# Fitting a minibinder to a Pseudomonas transcriptional regulator

How do you cover an oily patch of protein when charged groups sit along its edges? That is the problem on this transcriptional regulator from an unclassified Pseudomonas, where helices and strands present leucines, isoleucines and tyrosines right beside acidic side chains. A binder has to bury the greasy surface without stranding the polar groups.

All structures and outcomes here are computed, and none comes from an experiment.

The target, possibly one domain of the full protein: LAAAAGFLVTGVLADRLFLAWQASQQNDNWRQLVADYMVLYIPQTLDHLPNDEATQRTQLRTIEASLDLSIAPAQLALPRAELKRAQILEYDGVPIAQITYLDPLHGPLALCITRSNSGSRPIARERRHGMNIVYWADMQHAWMLIGRNSMTDLEGMAKSLRGRIST

The starting 70-residue minibinder: SALDRAMKLEKFIKKEIKKLKKKKGKKVSFFKFIKKIKKLFKKKNIPLDPHVAIALQEALNFLFTSKDFQ

Predicted starting complex, target first:
Amino acid sequence: LAAAAGFLVTGVLADRLFLAWQASQQNDNWRQLVADYMVLYIPQTLDHLPNDEATQRTQLRTIEASLDLSIAPAQLALPRAELKRAQILEYDGVPIAQITYLDPLHGPLALCITRSNSGSRPIARERRHGMNIVYWADMQHAWMLIGRNSMTDLEGMAKSLRGRIST
Amino acid sequence: SALDRAMKLEKFIKKEIKKLKKKKGKKVSFFKFIKKIKKLFKKKNIPLDPHVAIALQEALNFLFTSKDFQ
Repeated sequence: LAAAAGFLVTGVLADRLFLAWQASQQNDNWRQLVADYMVLYIPQTLDHLPNDEATQRTQLRTIEASLDLSIAPAQLALPRAELKRAQILEYDGVPIAQITYLDPLHGPLALCITRSNSGSRPIARERRHGMNIVYWADMQHAWMLIGRNSMTDLEGMAKSLRGRIST
Repeated sequence: SALDRAMKLEKFIKKEIKKLKKKKGKKVSFFKFIKKIKKLFKKKNIPLDPHVAIALQEALNFLFTSKDFQ
């Protein structure tokens, strides 16, 4: 009885640990997925796109509905980068918002958002595919900013955006 | 030519989408498809010039806003 009970508990724990490990791998993967797409961008991908406010609001409405958050174009403004496109993408049914800017000096950069229930996390940094990434989370969402800007530049942008969006 | 490369890319994308549709019960994931495109670019040594980059974004936008992939 004790050996059989130990077997069942061990099997349940091993299954739970495998599922948690698998979920952890998927959570780390969303920033890699975005990075994989961002290497396919060059300035010419974006420079011809309209950046008028009406188009921005229409595109943002889709993101707001998909991710249950509020974002106005003014909150997304960056000093030296133009907002060029805002779109909702997905991975296995999970929505990922990508708000793409064109910086005339450093090229494409993107603010990306997905749902998260892992709790608030402070700004953290990493590199993927030669691009700098800053990422953070609040109680409902995970966020990242990715581009070829310097890490210091991206951190400044991230702090500014975090302070302006959904306080 | 750059146009010829863009047309070849479009044909490849359509072929890959057709393969994905044959897998019953599976939705086409945007980012999984992006991984396939990256692998193609590397395997075929396709440069990401402006014509290819624009054609790729137009094809992706068309395919992933169509009713069949939403």

The binder meets the site mainly with its second and third helices. Each trial mutates the working design, meaning the best so far, and is compared with it.

## A53I

Ala53, in the binder's third helix, rests against the target's Ile42. Would isoleucine here make predicted binding weaker or stronger? Much weaker, most likely. The variant has no reliable modelled pose, so there are no new contacts to inspect. A stiff, branched side chain may be hard to fit where a methyl group already reaches the target.

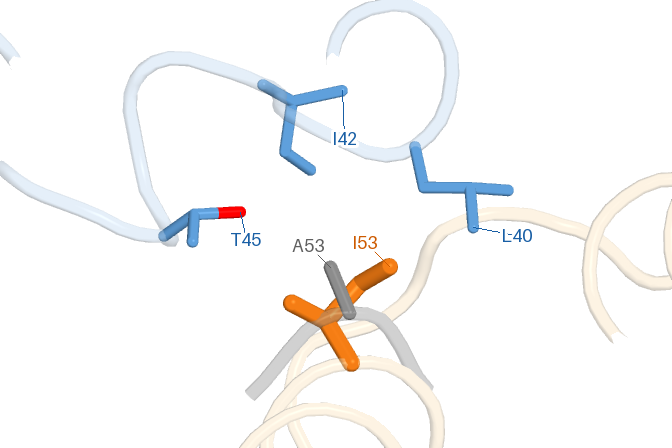
A53I laid onto the earlier pose near target Leu40, Ile42 and Thr45, with the old side chain gray, the new one orange and target residues blue. The close-ups each come from a single predicted structure, whose polar contacts are dashed; the text follows the consensus of the predictions, so the two can differ.

## L48F

The binder's Leu48 lies in a loop and touches target Leu40 and Ile42. Does L48F outperform the working design? No, it is predicted to fall far short, and it finds no convincing position on the target. Both residues are hydrophobic, but a flat ring may not nestle where leucine does.

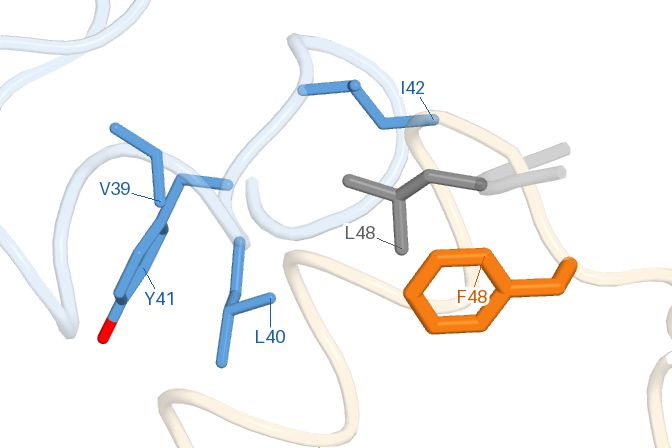
L48F laid onto the earlier pose, beside target Val39, Leu40, Tyr41 and Ile42.

## S29D + F41A

The binder's Ser29 hydrogen-bonds to the backbone of target Asp92, and its Phe41 leans on target Leu40. What happens if both change? Predicted binding gets much weaker, with no trustworthy pose. Losing the ring could remove hydrophobic support, and the added charge could be unwelcome near acidic residues. This trial cannot separate the two.

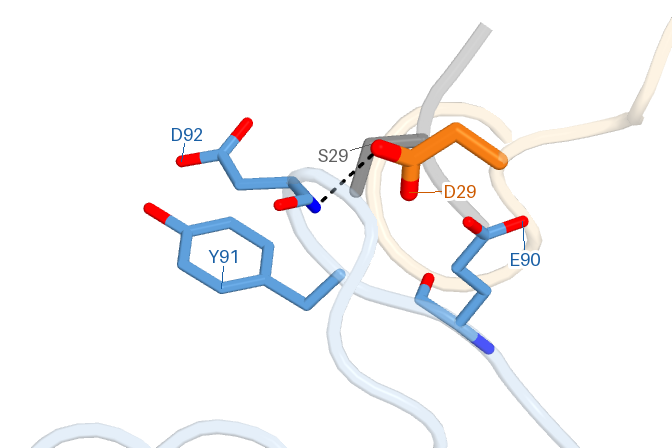
S29D near target Glu90, Tyr91 and Asp92.

## F64L

Phe64, in the binder's third helix, makes no lasting contact with the target. Is F64L harmful or helpful to the complex? Helpful, the prediction says.

Leu64 settles against target Leu89, suggesting that the smaller side chain fits this strand better. Binder Asn61 gains a hydrogen bond to target Gln87, and binder Lys38 gains one to the backbone of target Asp36. Binder Ser29 and Lys32 lose their bonds to target Asp92, apparently an affordable price. F64L joins the working design.

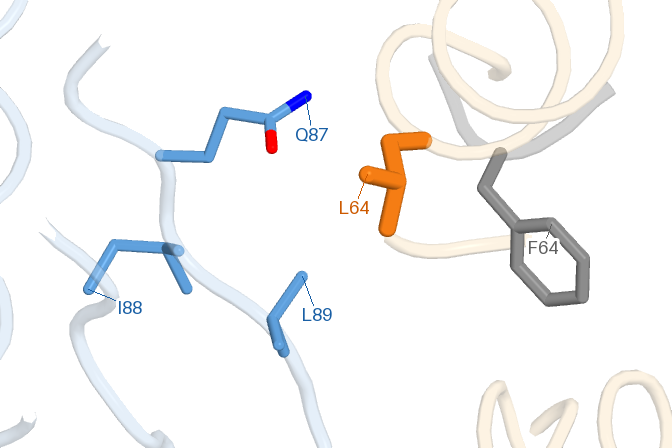
F64L beside target Gln87, Ile88 and Leu89.

## P50E

Binder Pro50, early in the third helix, contacts target Ile42 and Gln44. Should P50E be avoided? Yes, predicted binding drops. Glutamate still reaches Gln44 but gives up Ile42. A charged group is probably a poor neighbor for that hydrophobic side chain.

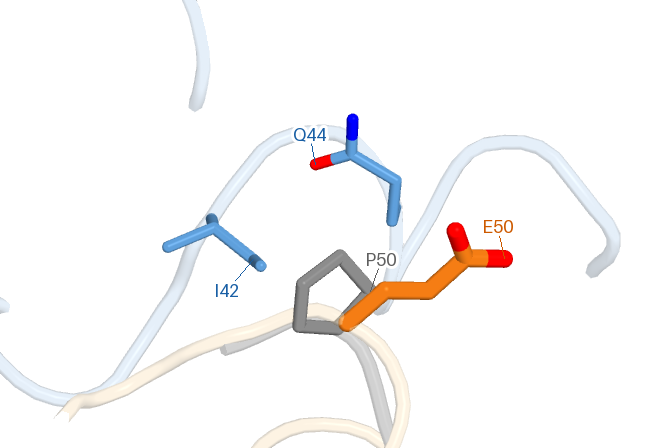
P50E with target Ile42 and Gln44.

## K38M + Q57N

Binder Lys38 forms a salt bridge and a hydrogen bond with target Asp36 and touches Leu40. Binder Gln57 hydrogen-bonds to target Tyr37 and Arg85 and lies against Tyr41 and Thr45. Is the double variant predicted to be a stronger or weaker binder? Weaker.

Met38 has no stable target contact, while Asn57 keeps bonding to Tyr37 but loses Arg85. The binder shifts, and its Phe30 and Phe31 come off target Leu89. Removing a charge pair and shortening a polar side chain could each contribute.

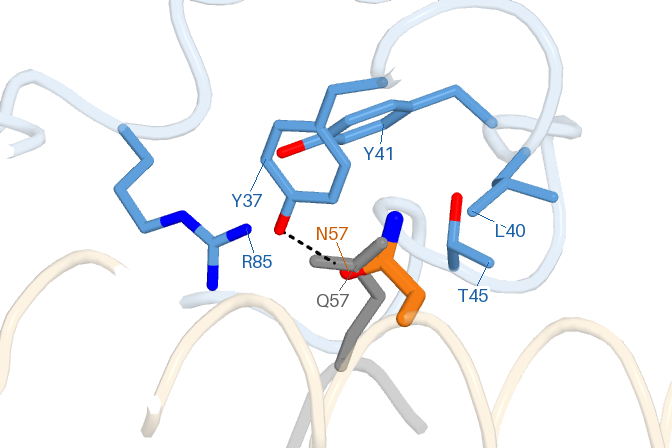
Q57N among target Tyr37, Leu40, Tyr41, Thr45 and Arg85.

## A53F

Binder Ala53 still sits against target Ile42. Would phenylalanine make computed binding weaker or stronger? Far weaker, most likely, and no dependable pose emerges. As with isoleucine, the inference is that this arrangement has little room for rigid bulk here.

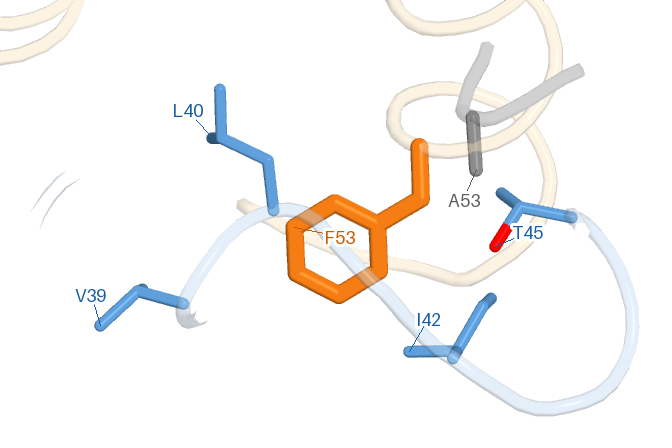
A53F near target Val39, Leu40, Ile42 and Thr45.

## S29D + I34F

Binder Ser29 now only grazes target Asp92, while binder Ile34 presses on target Tyr37 and Leu40. Does this pair outperform the working design? Yes, it is predicted to, and both mutations are carried forward.

The pose shifts. Phe34 spreads over target Asp36, Tyr37 and Leu40. Asp29 lies against target Glu90 and Tyr91 and hydrogen-bonds to the backbone of Asp92 and Gly93, despite the nearby negative charge of Glu90. Binder Phe31 also gains a backbone-to-backbone hydrogen bond with Glu90.

Broader packing and better backbone bonding may both help, though neither mutation can claim the credit. Since Asp29 is tolerated here, F41A becomes the likelier culprit in the earlier pairing.

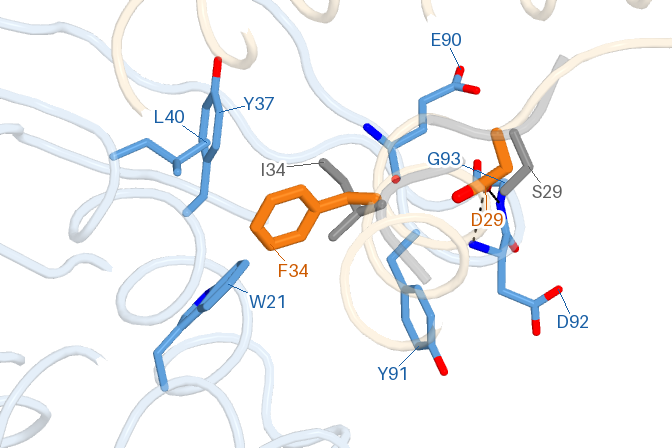
S29D + I34F with the old binder laid onto the new pose, near target Tyr37, Leu40, Glu90, Tyr91, Asp92 and Gly93.

## L56M

Leu56, in the binder's third helix, packs against target Leu40. What happens with methionine instead? Predicted binding gets much weaker. Met56 still touches Leu40, so the contacts do not explain the loss. Perhaps leucine's compact shape supports the binder's own packing better.

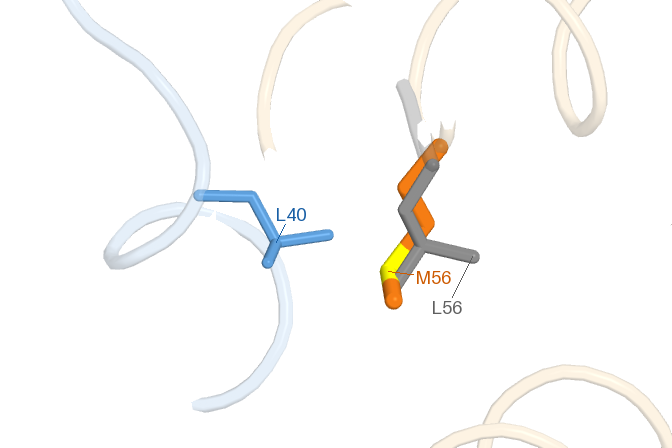
L56M against target Leu40.

## N61Q

Binder Asn61 hydrogen-bonds to target Gln87. Is lengthening it to glutamine harmful or helpful? Helpful, according to the prediction.

Gln61 keeps that bond, adds one to target Tyr37 and rests against Arg85. The extra methylene seems to let the amide bridge the target's helix and strand. Binder Lys35 also comes to touch target Tyr91. N61Q enters the working design.

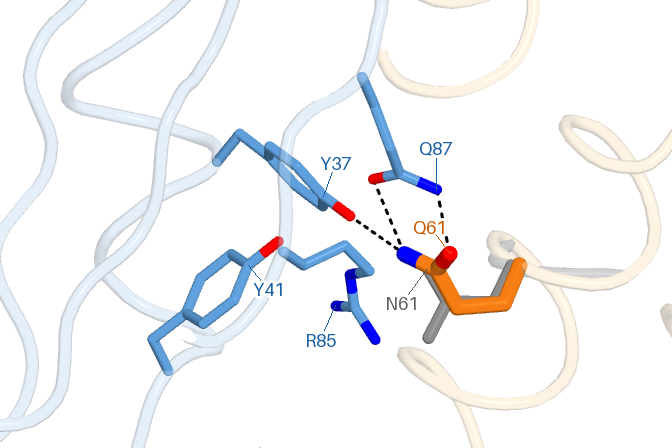
N61Q among target Tyr37, Tyr41, Arg85 and Gln87.

## A53K

In the current pose, binder Ala53 only brushes target Leu40 and Thr45. Should A53K be avoided? No, it boosts predicted binding and is kept.

Lys53 lies along target Val39 and Leu40 and hydrogen-bonds to the backbone of Val39, while binder Lys35 loses its touch on target Tyr91. A slender, flexible chain can plausibly follow a surface that isoleucine and phenylalanine could not, then finish with a polar bond. Those two were tried before the pose shifted, however, so the available room may also differ.

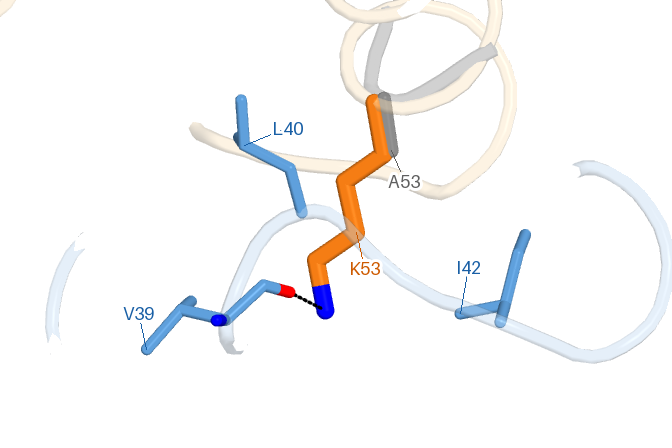
A53K beside target Val39, Leu40 and Ile42.

## F30L

Phe30, in the binder's second helix, contacts target Tyr37 and Leu89. Is the F30L variant expected to be a stronger or weaker binder? It is predicted to be far weaker.

Leucine touches the same residues, but neighboring binder Asp29 pulls away from target Glu90 and loses its bond to the Gly93 backbone. The ring may fill the space between helix and strand in a way that also holds the binder's adjacent loop in place.

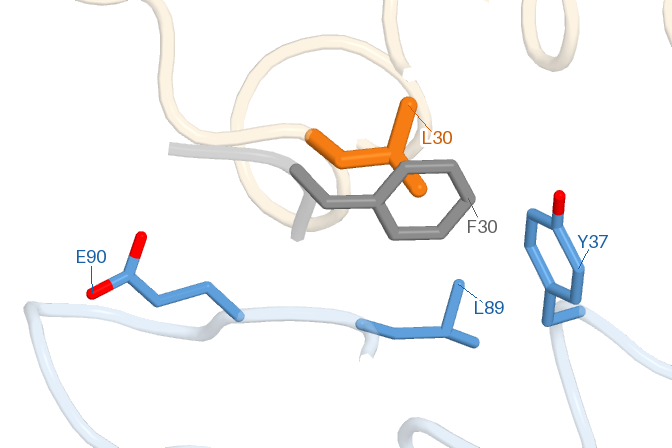
F30L with target Tyr37, Leu89 and Glu90.

## F31N + Q61Y

Binder Phe31 is surrounded by target Leu33, Val34, Tyr37, Leu89, Glu90, Tyr91 and Ile96. Binder Gln61 bonds to target Tyr37 and Gln87 and touches Arg85. Would changing both weaken or strengthen modelled binding? Weaken it greatly, most likely, and no credible pose remains.

A small amide seems a poor filler for such a hydrophobic pocket, and tyrosine may be unable to copy glutamine's bridge. Either could be responsible.

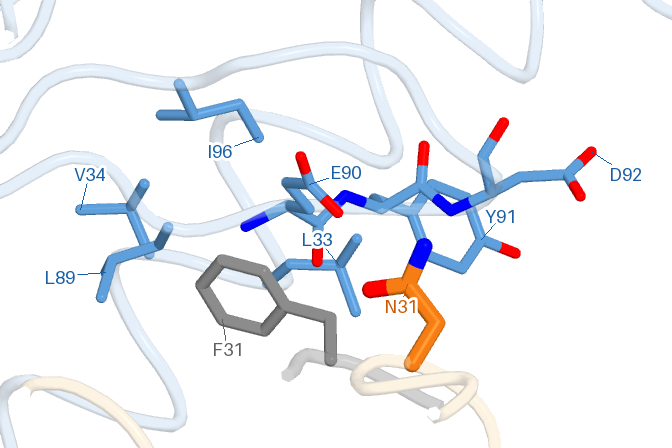
F31N laid onto the earlier pose, among target Leu33, Val34, Leu89, Glu90, Tyr91 and Ile96.

## V28A

Val28, in the loop before the binder's second helix, has no persistent target contact. Does V28A outperform the working design? No, it is predicted to underperform.

Ala28 makes no lasting contact either, but binder Phe31 loses packing against target Tyr37 and Glu90, and binder Lys35 leaves target Leu33. Valine may act indirectly, bracing the start of the helix.

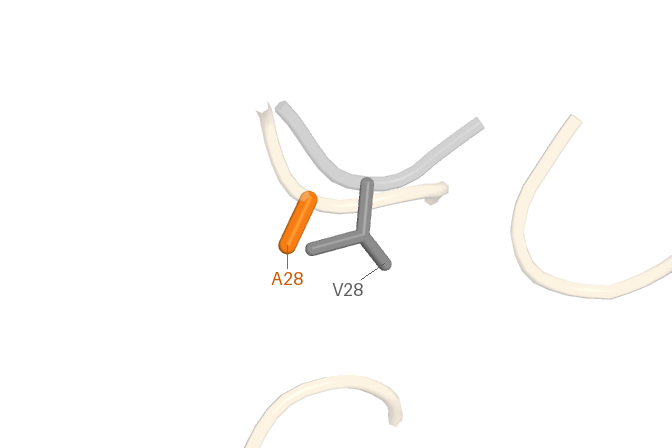
V28A, with no target residue close enough to be drawn.

## Q57N

Binder Gln57 now hydrogen-bonds to target Tyr37 and touches Tyr37, Tyr41 and Thr45. What happens if it alone is shortened? Nothing really; predicted binding is roughly unchanged, and Gln57 stays.

Asn57 loses Tyr37 but keeps the other neighbors, and binder Lys35 gains a salt bridge to target Asp28. Binder Gln61 may cover Tyr37's need for a partner. This casts suspicion on K38M in the earlier pair, although the design has changed since.

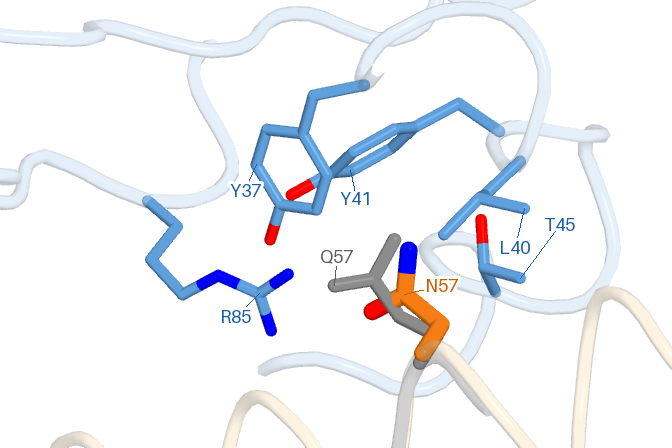
Q57N alone, near target Tyr37, Leu40, Tyr41, Thr45 and Arg85.

## K32H + Q57N

Binder Lys32 lies against target Tyr91 and forms a salt bridge with Asp92, while binder Gln57 bonds to target Tyr37. Is changing both harmful or helpful? Neither; the prediction is roughly neutral, so the pair is not kept.

His32 keeps the packing and trades the salt bridge for a hydrogen bond, which may be an adequate substitute. Asn57 again lets go of Tyr37.

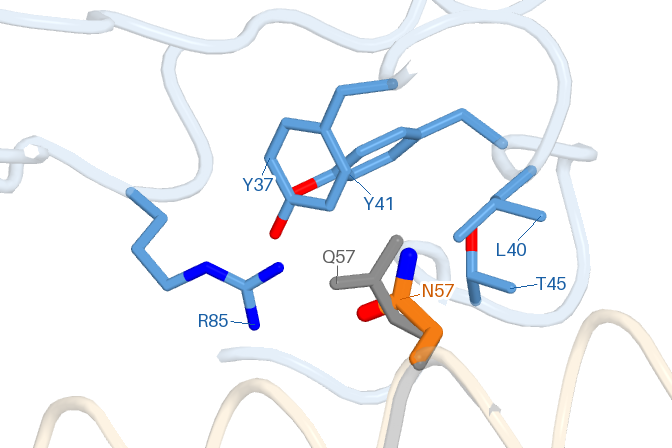
Q57N from the double variant, near target Tyr37, Leu40, Tyr41, Thr45 and Arg85.

## K32H

This time only binder Lys32, the partner of target Tyr91 and Asp92, changes. Should K32H be avoided? Not necessarily; it is predicted to be neutral, and lysine stays.

Histidine again touches both residues and hydrogen-bonds to Asp92, although binder Phe31 loses packing on target Tyr37 and Glu90. A polar partner for Asp92 appears to be enough, without a full positive charge.

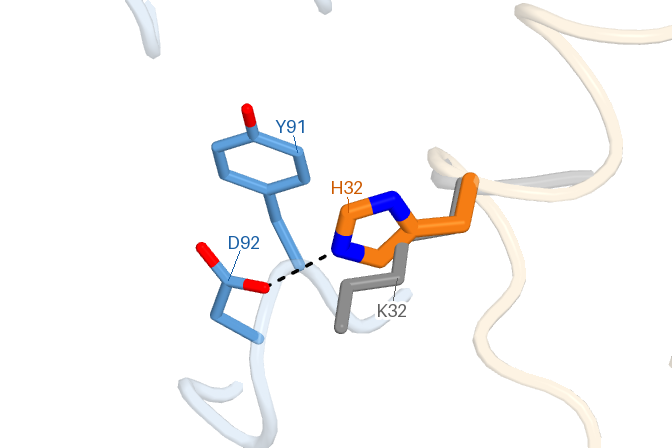
K32H beside target Tyr91 and Asp92.

## I54L

Binder Ile54 contacts target Ile42 and Gln44. Is the I54L variant expected to be a stronger or weaker binder? Neither; it is predicted to be about on par, and is not adopted. Leucine keeps both contacts, and binder Gln57 picks up target Leu40. This spot seems indifferent to where the side chain branches.

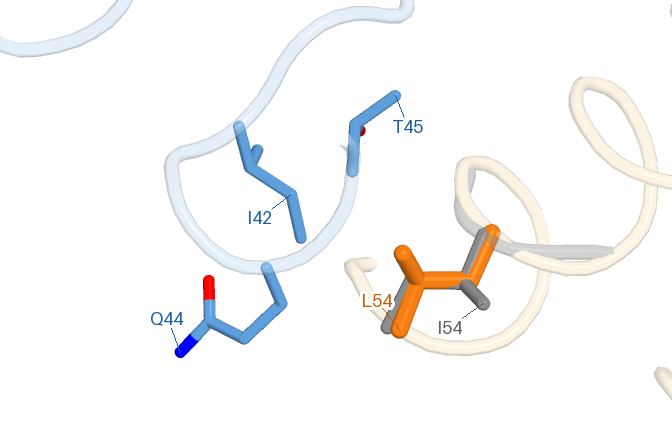
I54L near target Ile42, Gln44 and Thr45.

## P50G + L64I

Binder Pro50 now only skims target Ile42, and binder Leu64 rests on target Leu89. Would this pair make predicted binding weaker or stronger? Probably neither; the two designs come out roughly equal, and the working design stands.

Gly50 is just as marginal a contact, and Ile64 still meets Leu89. The simplest reading is that both swaps are tolerated, though opposing effects could cancel.

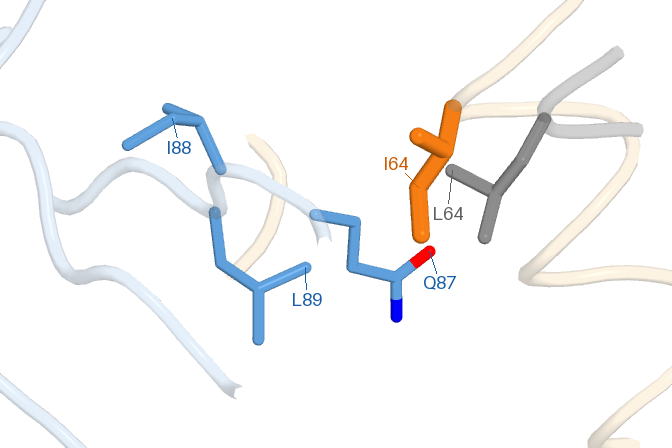
L64I beside target Gln87, Ile88 and Leu89.

## The resulting design

The best design overall carries S29D + I34F + A53K + N61Q + F64L. It is predicted to bind far better than the start, with a confidently modelled interface.

Its sequence: SALDRAMKLEKFIKKEIKKLKKKKGKKVDFFKFFKKIKKLFKKKNIPLDPHVKIALQEALQFLLTSKDFQ

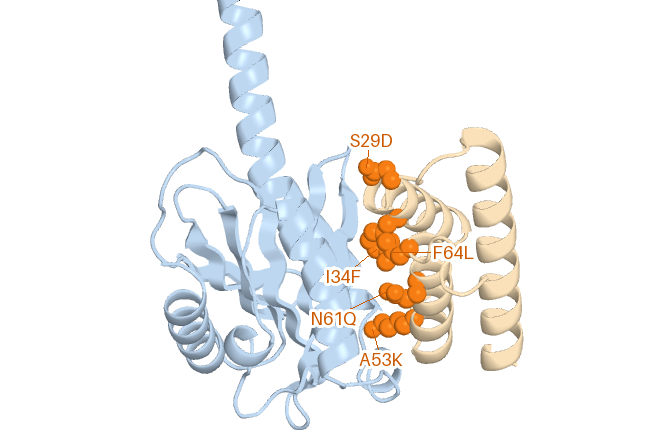
The final complex, with the target pale blue, the binder pale orange and side chains that differ from the start as orange spheres.

## What this target wants from a binder

The predictions favor an aromatic center. Binder Phe31 fills the pocket between the target's helix and strands, Phe30 spans target Tyr37 and Leu89, and Phe34 covers target Tyr37 and Leu40. Around them, binder leucines at 48, 56 and 60 cover Leu40 and Tyr37. Binder positions 54 and 64 appear to accept either leucine or isoleucine.

At the edges, the predictions favor polar side chains with enough reach. Binder Gln61 links target Tyr37 and Gln87, binder Lys53 finds the backbone of target Val39, and binder Lys38 pairs with target Asp36. Binder Asp29 bonds to the backbone of target Asp92 and Gly93. Lysine or histidine serves at binder position 32, and glutamine or asparagine at 57.

The modelled losses argue against trimming the binder's Phe30 or Val28, or putting methionine at 56. In the earlier poses they also argue against phenylalanine at 48, stiff hydrophobic bulk at 53 and glutamate at 50. Removing binder Phe31, Lys38 or Phe41 looks risky, though each was changed only in a pair. Throughout, the predictions favor close attention to shape, since a replacement can touch the same target residues and still fare much worse.